The target is the NIPSNAP domain-containing protein of Ketogulonicigenium vulgare: MILEITSYTPHDGMAEAVLAHRKRGCDVRAAMGLPRGDVYLLVDGTGPVVRWLCQYPDRAAFDADMAARALSPDFAVQREEMGKLIAGFSREVFTKE

The starting binder is a nanobody, numbered sequentially along its chain: QVQLQESGGGLVQAGGSLRLSCAVSGSISSLNSVDWYRQAPGKQRELVASLYSGGRTDYADSVKGRFTITRDNAKNTVYLQMNSLKPEDTAVYYCHARRFNLDSYDDTEHYWGQGTQVTVSS

Folding the sequences together gives this model.
Amino acid sequence: MILEITSYTPHDGMAEAVLAHRKRGCDVRAAMGLPRGDVYLLVDGTGPVVRWLCQYPDRAAFDADMAARALSPDFAVQREEMGKLIAGFSREVFTKE
Amino acid sequence: QVQLQESGGGLVQAGGSLRLSCAVSGSISSLNSVDWYRQAPGKQRELVASLYSGGRTDYADSVKGRFTITRDNAKNTVYLQMNSLKPEDTAVYYCHARRFNLDSYDDTEHYWGQGTQVTVSS
Repeated sequence: MILEITSYTPHDGMAEAVLAHRKRGCDVRAAMGLPRGDVYLLVDGTGPVVRWLCQYPDRAAFDADMAARALSPDFAVQREEMGKLIAGFSREVFTKE
Repeated sequence: QVQLQESGGGLVQAGGSLRLSCAVSGSISSLNSVDWYRQAPGKQRELVASLYSGGRTDYADSVKGRFTITRDNAKNTVYLQMNSLKPEDTAVYYCHARRFNLDSYDDTEHYWGQGTQVTVSS
């Protein structure tokens, strides 16, 4: 099992916009036949306040997902719009032990 | 392949003004931010100002109201206008840029200039 986490640091006052936009990104993924993943809002702690989490059965499934999203025009629109709302971005990939 | 080149540093008296330039090779529109950092001798490098692709700006508290970051798309250049300079502003100033890779394994690309010296005499 692979877990992908992407973390979004909104511009001041943009947390709700980033959250809504990332949820729309899940709809784009579903339309492509990809797993939607889940969007989380940080309620305690420090760090990026909007996060998206998605599980994959193995590394090959994750790599195929990455390749598919890189070729999608609809996801390219999502990336461009998100880039204007955020002050930071990170990706982390984990294996389930 | 983004390259950044700073210019405009120098010696200035306290209370004076200086404008730094950061020339960007490649398309400035492909960057998510262009930033200015500074590093005084014996101190850690600190963020001074950011200009984001959507036009938003952010400033360190120590420079708010005195420094202004702007962009000239026709010249592919970012400026830092520094007013009411203090001896504490003496540092090497670095241009920095970020590109967020929302769809690749590398999450953020970082580009650095070589720096330009600003010296504020009392």

None of these binders has been made or tested, so all structures and outcomes are computed predictions.

## Variant 1

How does the starting binder fare with R56T+R98S+N101I+T108L?

Result: It ranks far lower, with no reliable placement on the target. Originally, R56 in CDR2 rests against target H11, while CDR3 residues R98, N101 and T108 hydrogen-bond to target A87, R91 and F89. Serine may be too short to replace R98, and leucine lacks threonine's hydroxyl.

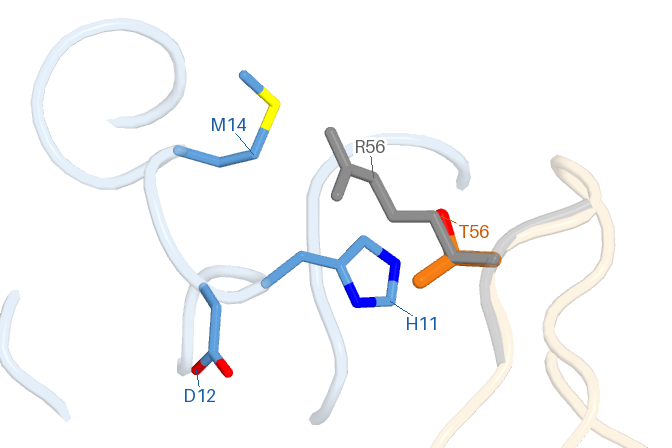
R56T near target H11, overlaid on the earlier pose, with the old side chain gray, the new one orange and target residues blue. Here and below, any dashes link polar atoms that lie close in one sampled model; a bond that most other predictions lack is treated as absent in the text.

## Variant 2

What does S53N+F100W+L102I+S104D do to the starting binder?

Result: Predicted binding weakens sharply, and the pose becomes uncertain. Binder F100 lies along target residues I86 to F89, and L102 meets target R79, M82 and F89. A larger ring or a branch nearer the backbone may fit these surfaces poorly, though the substitutions cannot be separated.

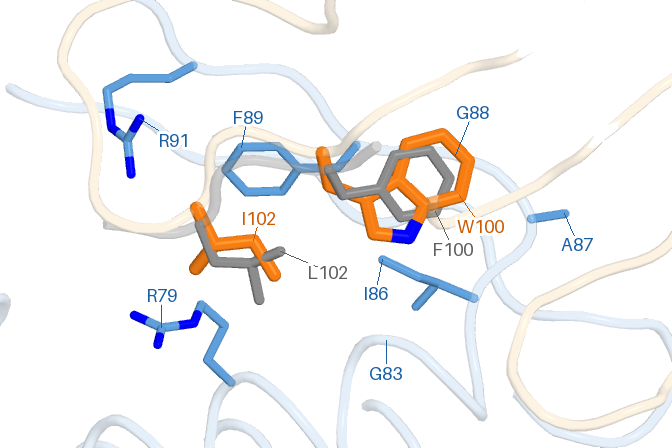
L102I and F100W beside target R79, I86 and F89.

## Variant 3

What follows from S53D+D103G+Y105W+D107A?

Result: The variant ranks lower and has no dependable pose. Glycine cannot form binder D103's salt bridge with target R79. Tryptophan lacks the hydroxyl with which Y105 can bond to target D63, and alanine offers less than D107 to target F89, S90 and R91. Any of these losses could contribute.

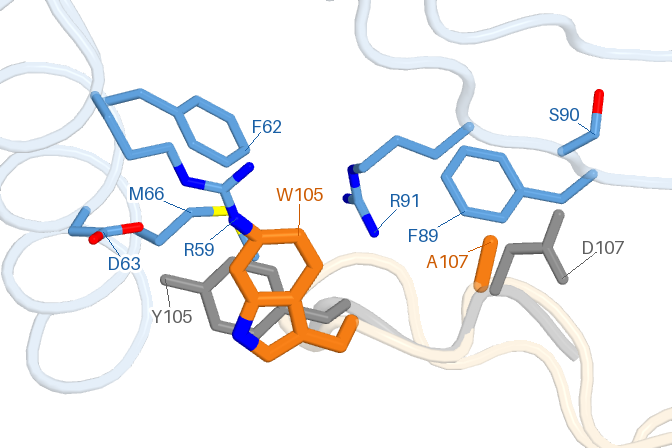
Y105W and D107A with target F62, D63, M66 and R91.

## Variant 4

How does the interface respond to F100V+Y105A?

Result: The modelled interface deteriorates severely, leaving the binder's position unclear. Both substitutions shrink CDR3 aromatics, one covering the target's strand around G88, the other its helical F62 and M66. Lost hydrophobic coverage is a likely cause.

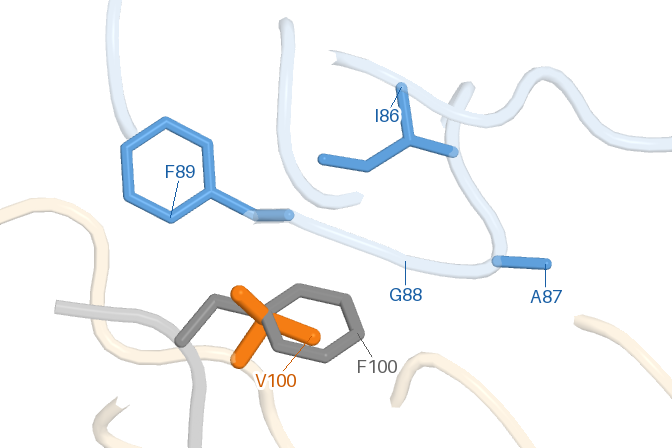
F100V next to target I86, A87, G88 and F89.

## Variant 5

Where does Y52M+L102I rank against the starting binder?

Result: Far lower, and no trustworthy pose emerges. Binder Y52 in CDR2 sits against target H11 and A87, where flexible methionine may be a poor replacement for a flat ring. Isoleucine keeps position 102 hydrophobic but alters its shape.

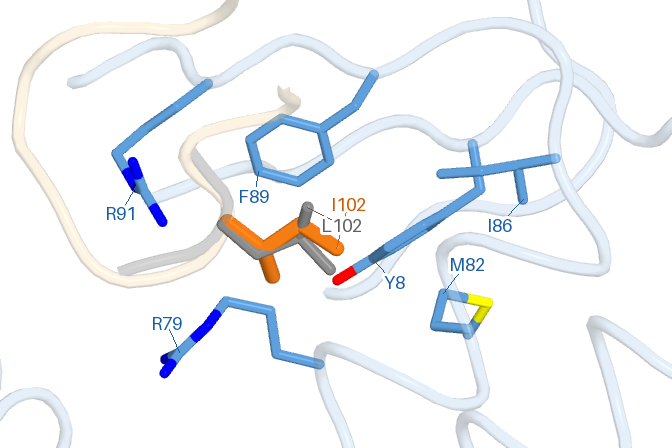
L102I among target R79, M82 and F89.

## Variant 6

What is the effect of R98M+N101M+Y105M+D107W?

Result: The modelled interaction gets much weaker, without a settled pose. Methionine cannot reproduce the side-chain hydrogen bonds of binder R98 and Y105 to target A87 and D63. Tryptophan at 107 may also crowd the target's strand.

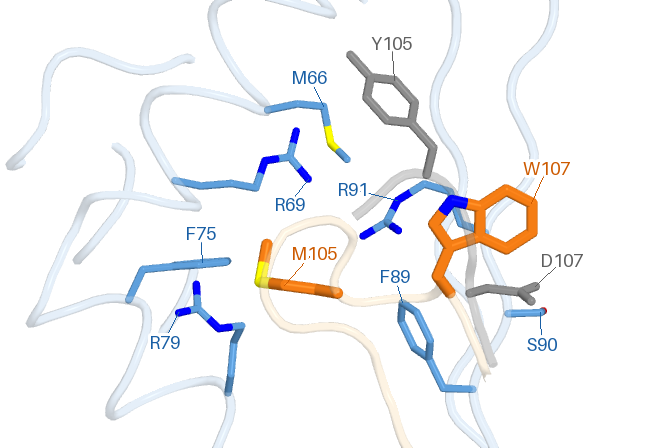
Y105M and D107W overlaid on the earlier pose, with target M66, F89 and R91.

## Variant 7

What happens with N32E+Y52Q+F100R+N101F?

Result: Binding is predicted to weaken greatly, and the model cannot place the binder reliably. Its N32, in CDR1, only grazes target G83. More probably, the harm comes from replacing the Y52 and F100 rings with polar side chains around target A87.

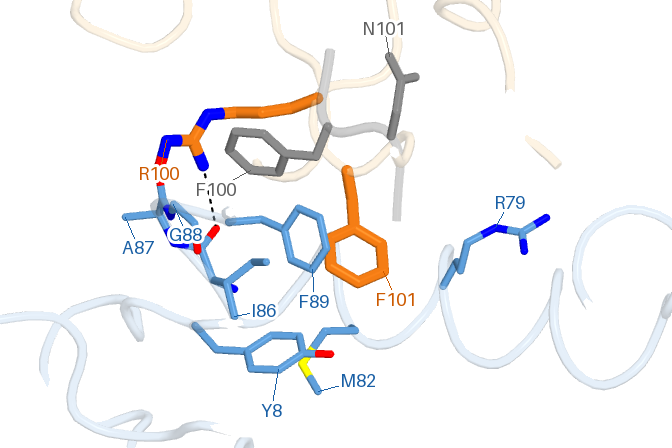
F100R and N101F near target M82, I86 and F89.

## Variant 8

How does S53K+N101Q+L102H+S104N compare with the starting binder?

Result: It ranks much lower, with an unresolved pose. Binder residues 101, 102 and 104 bond to target R91 through backbone atoms, so new side chains need not break those bonds. Histidine, however, may be too polar beside target M82 and F89.

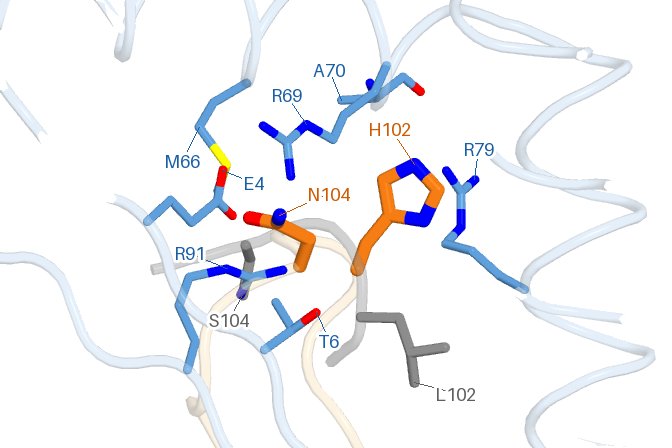
L102H and S104N overlaid on the earlier pose, with target M66, R79 and R91.

## Variant 9

What does R56I+L102F do?

Result: It is predicted to strengthen binding greatly and becomes the running best. Binder I56 keeps the contact with target H11. F102 retains leucine's contacts and backbone bond while also reaching target Y8, G83 and I86. The ring probably fills this largely hydrophobic pocket better, although I56 may share the credit.

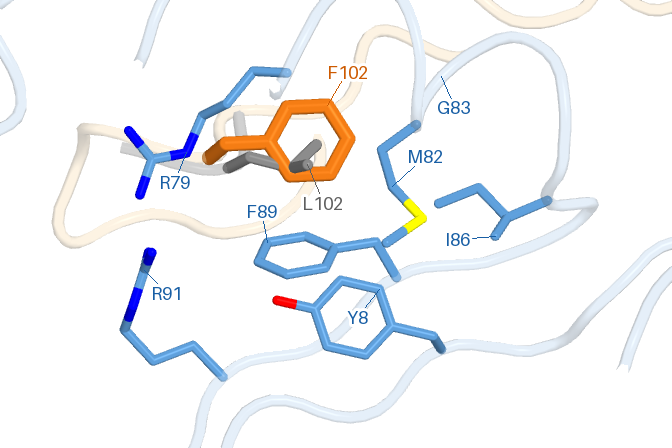
L102F among target Y8, R79, M82, G83, I86 and F89.

## Variant 10

How does the running best fare with R98K+D106E+D107G+E109S?

Result: The modelled interface improves, and these substitutions are carried forward too. Binder K98 preserves the hydrogen bond to target A87. G107 gives up aspartate's bond to target R91 and most of its contact, while E106 and S109 make no lasting contact. The contacts do not explain the gain.

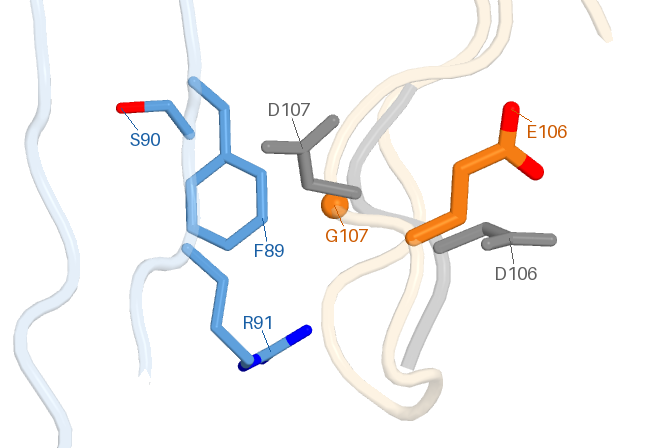
D107G and D106E beside target F89, S90 and R91.

## Variant 11

What comes of adding I56Q+F102W+G107D+T108V?

Result: The modelled interaction gets weaker, so variant 10 remains the running best. Binder Q56 and W102 keep their predecessors' contacts, D107 regains its bond to target R91, and S53 gains one to target G83. But V108 loses threonine's bond to target F89, and binder K98 and F100 lose their hold on target A87. These losses appear to outweigh the gains.

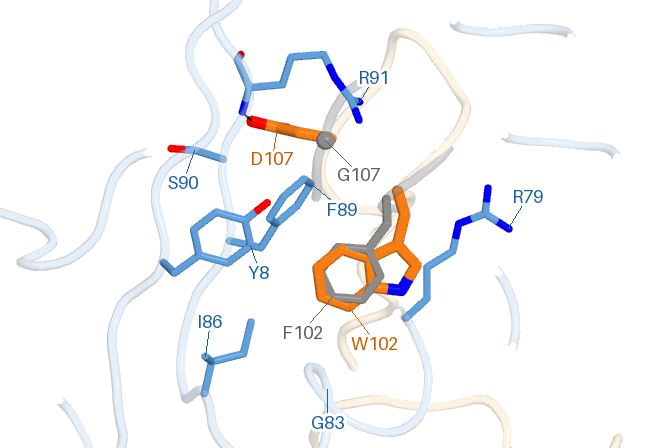
F102W and G107D with target R79, I86, F89 and R91.

## Variant 12

How does N32Y+Y52Q+F100L+Y105F affect the running best?

Result: Predicted binding weakens markedly, and the pose is doubtful. The binder loses the rings at 52 and 100 that meet target A87, along with the Y105 hydroxyl facing target D63. A hydrophobic leucine at 100 is not enough to sustain this combination.

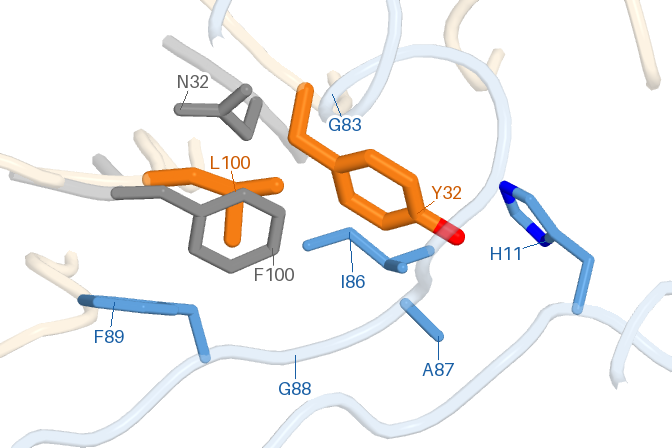
F100L and N32Y near target G83, I86 and F89.

## Variant 13

What does the model make of F100M+F102D?

Result: The variant ranks far lower and cannot be positioned with confidence. Both binder rings touching target I86 and F89 are gone. Although target R79 is nearby, aspartate at 102 probably pays heavily for placing a charge among hydrophobic residues.

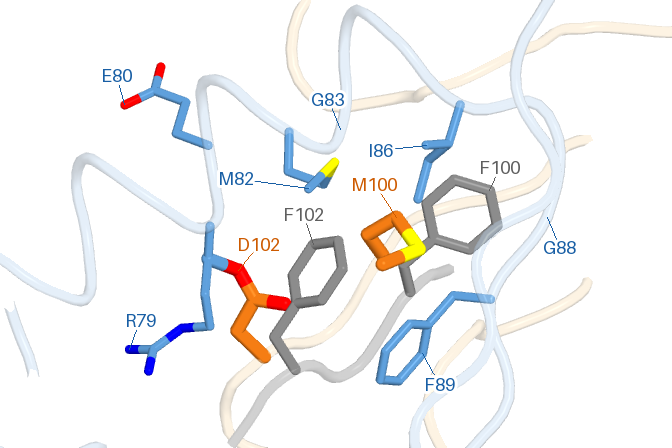
F102D and F100M beside target R79, M82, I86 and F89.

## Variant 14

What is the outcome of K98N+Y105F?

Result: The modelled interface deteriorates sharply. The shorter binder N98 no longer bonds to the backbone of target A87. F105 still touches target F62 but loses both the hydrogen bond to D63 and the contact with M66. Reach at 98, the hydroxyl at 105, or both seem to matter.

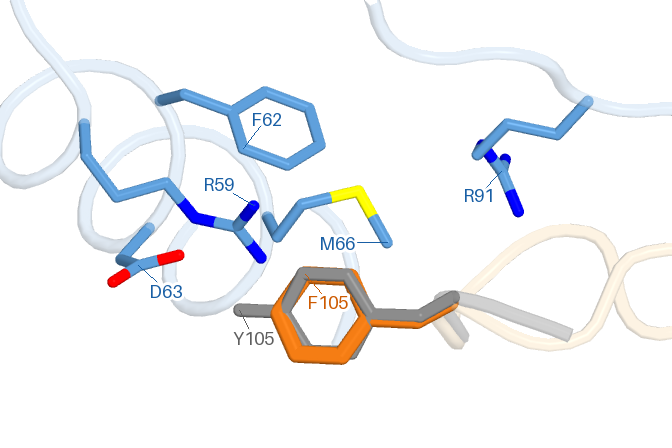
Y105F with target F62, D63 and M66.

## Variant 15

Where does I28T+S30R+F102L+T108I rank against the running best?

Result: Much lower. Binder positions 28 and 30, in CDR1, make no lasting target contact before or after. L102 gives up target G83 and I86, and I108 loses the bond to target F89. Binder K98 also releases target A87, and D103 loses target A70. The pattern supports phenylalanine at 102 and threonine at 108 without isolating either.

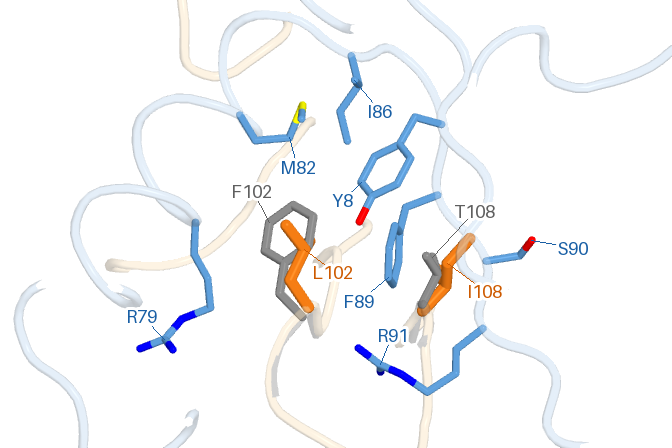
F102L and T108I near target M82, I86 and F89.

## Variant 16

What does I56Q+G107Y do to the running best?

Result: The modelled interaction becomes far weaker, with no credible pose. Binder Q56 could still contact target H11 in variant 11, so suspicion falls more on tyrosine, which may be too bulky where G107 skims target F89 and R91.

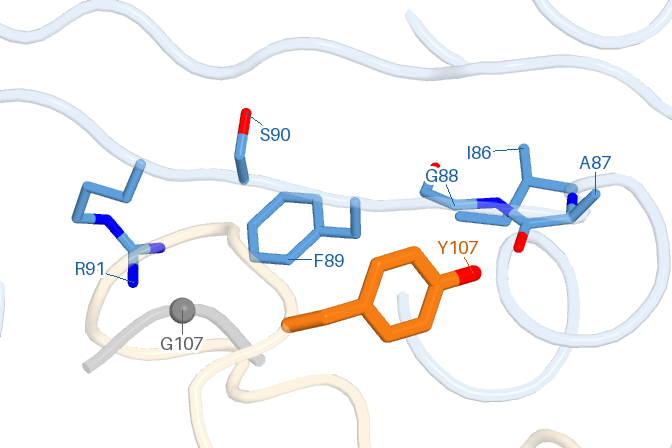
G107Y overlaid on the earlier pose, beside target F89, S90 and R91.

## Variant 17

How does the running best respond to S53N+F102Q+S104P+Y105E?

Result: Binding is predicted to weaken severely, and the binder's placement is uncertain. Glutamine removes the pocket-filling ring at 102. Proline at 104 has no backbone NH and may disturb the bond to target R91, while glutamate at 105 could repel target D63.

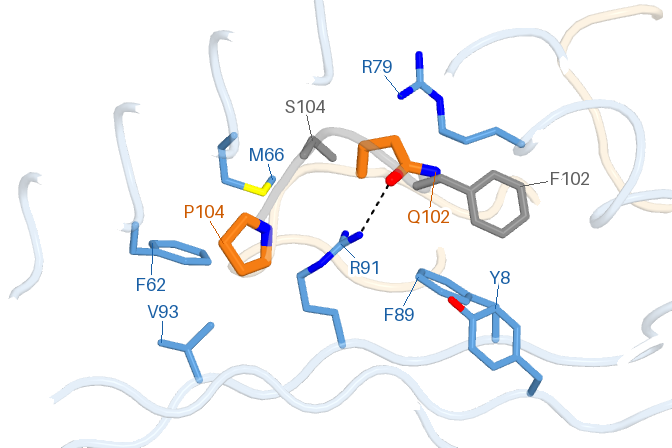
F102Q and S104P among target F62, M66, F89 and R91.

## What the predictions favor

The overall best is variant 10, which carries R56I+R98K+L102F+D106E+D107G+E109S, ranks far above the start and has a confidently modelled interface: QVQLQESGGGLVQAGGSLRLSCAVSGSISSLNSVDWYRQAPGKQRELVASLYSGGITDYADSVKGRFTITRDNAKNTVYLQMNSLKPEDTAVYYCHAKRFNFDSYEGTSHYWGQGTQVTVSS

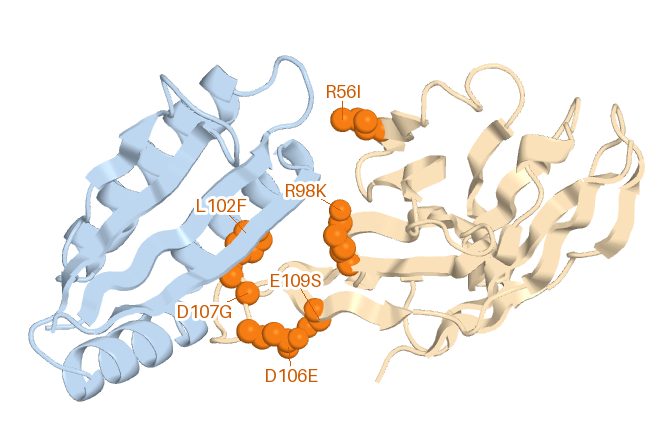
The final complex, with the target pale blue, the binder pale orange and the substituted side chains as orange spheres.

CDR3 carries most of the interface. The predictions favor phenylalanine at binder position 102, between the target's R79–G83 helix and its I86 and F89, and another at 100, along the target's strand. Binder Y105 suits target F62 and M66 while bonding to D63. In CDR2, Y52 and I56 cover target H11.

The favored polar anchors on the binder are a long, basic side chain at 98 for target A87, threonine at 108 for target F89, and aspartate at 103 for target R79. The binder backbone at 101, 102 and 104 should stay free to bond with target R91.

The predictions argue against replacing the aromatics at binder positions 52, 100 and 105, putting polar side chains at 102, removing the hydroxyl at 108, or adding a large ring at 107. Because every variant combines substitutions, these preferences are inferred from the overall pattern.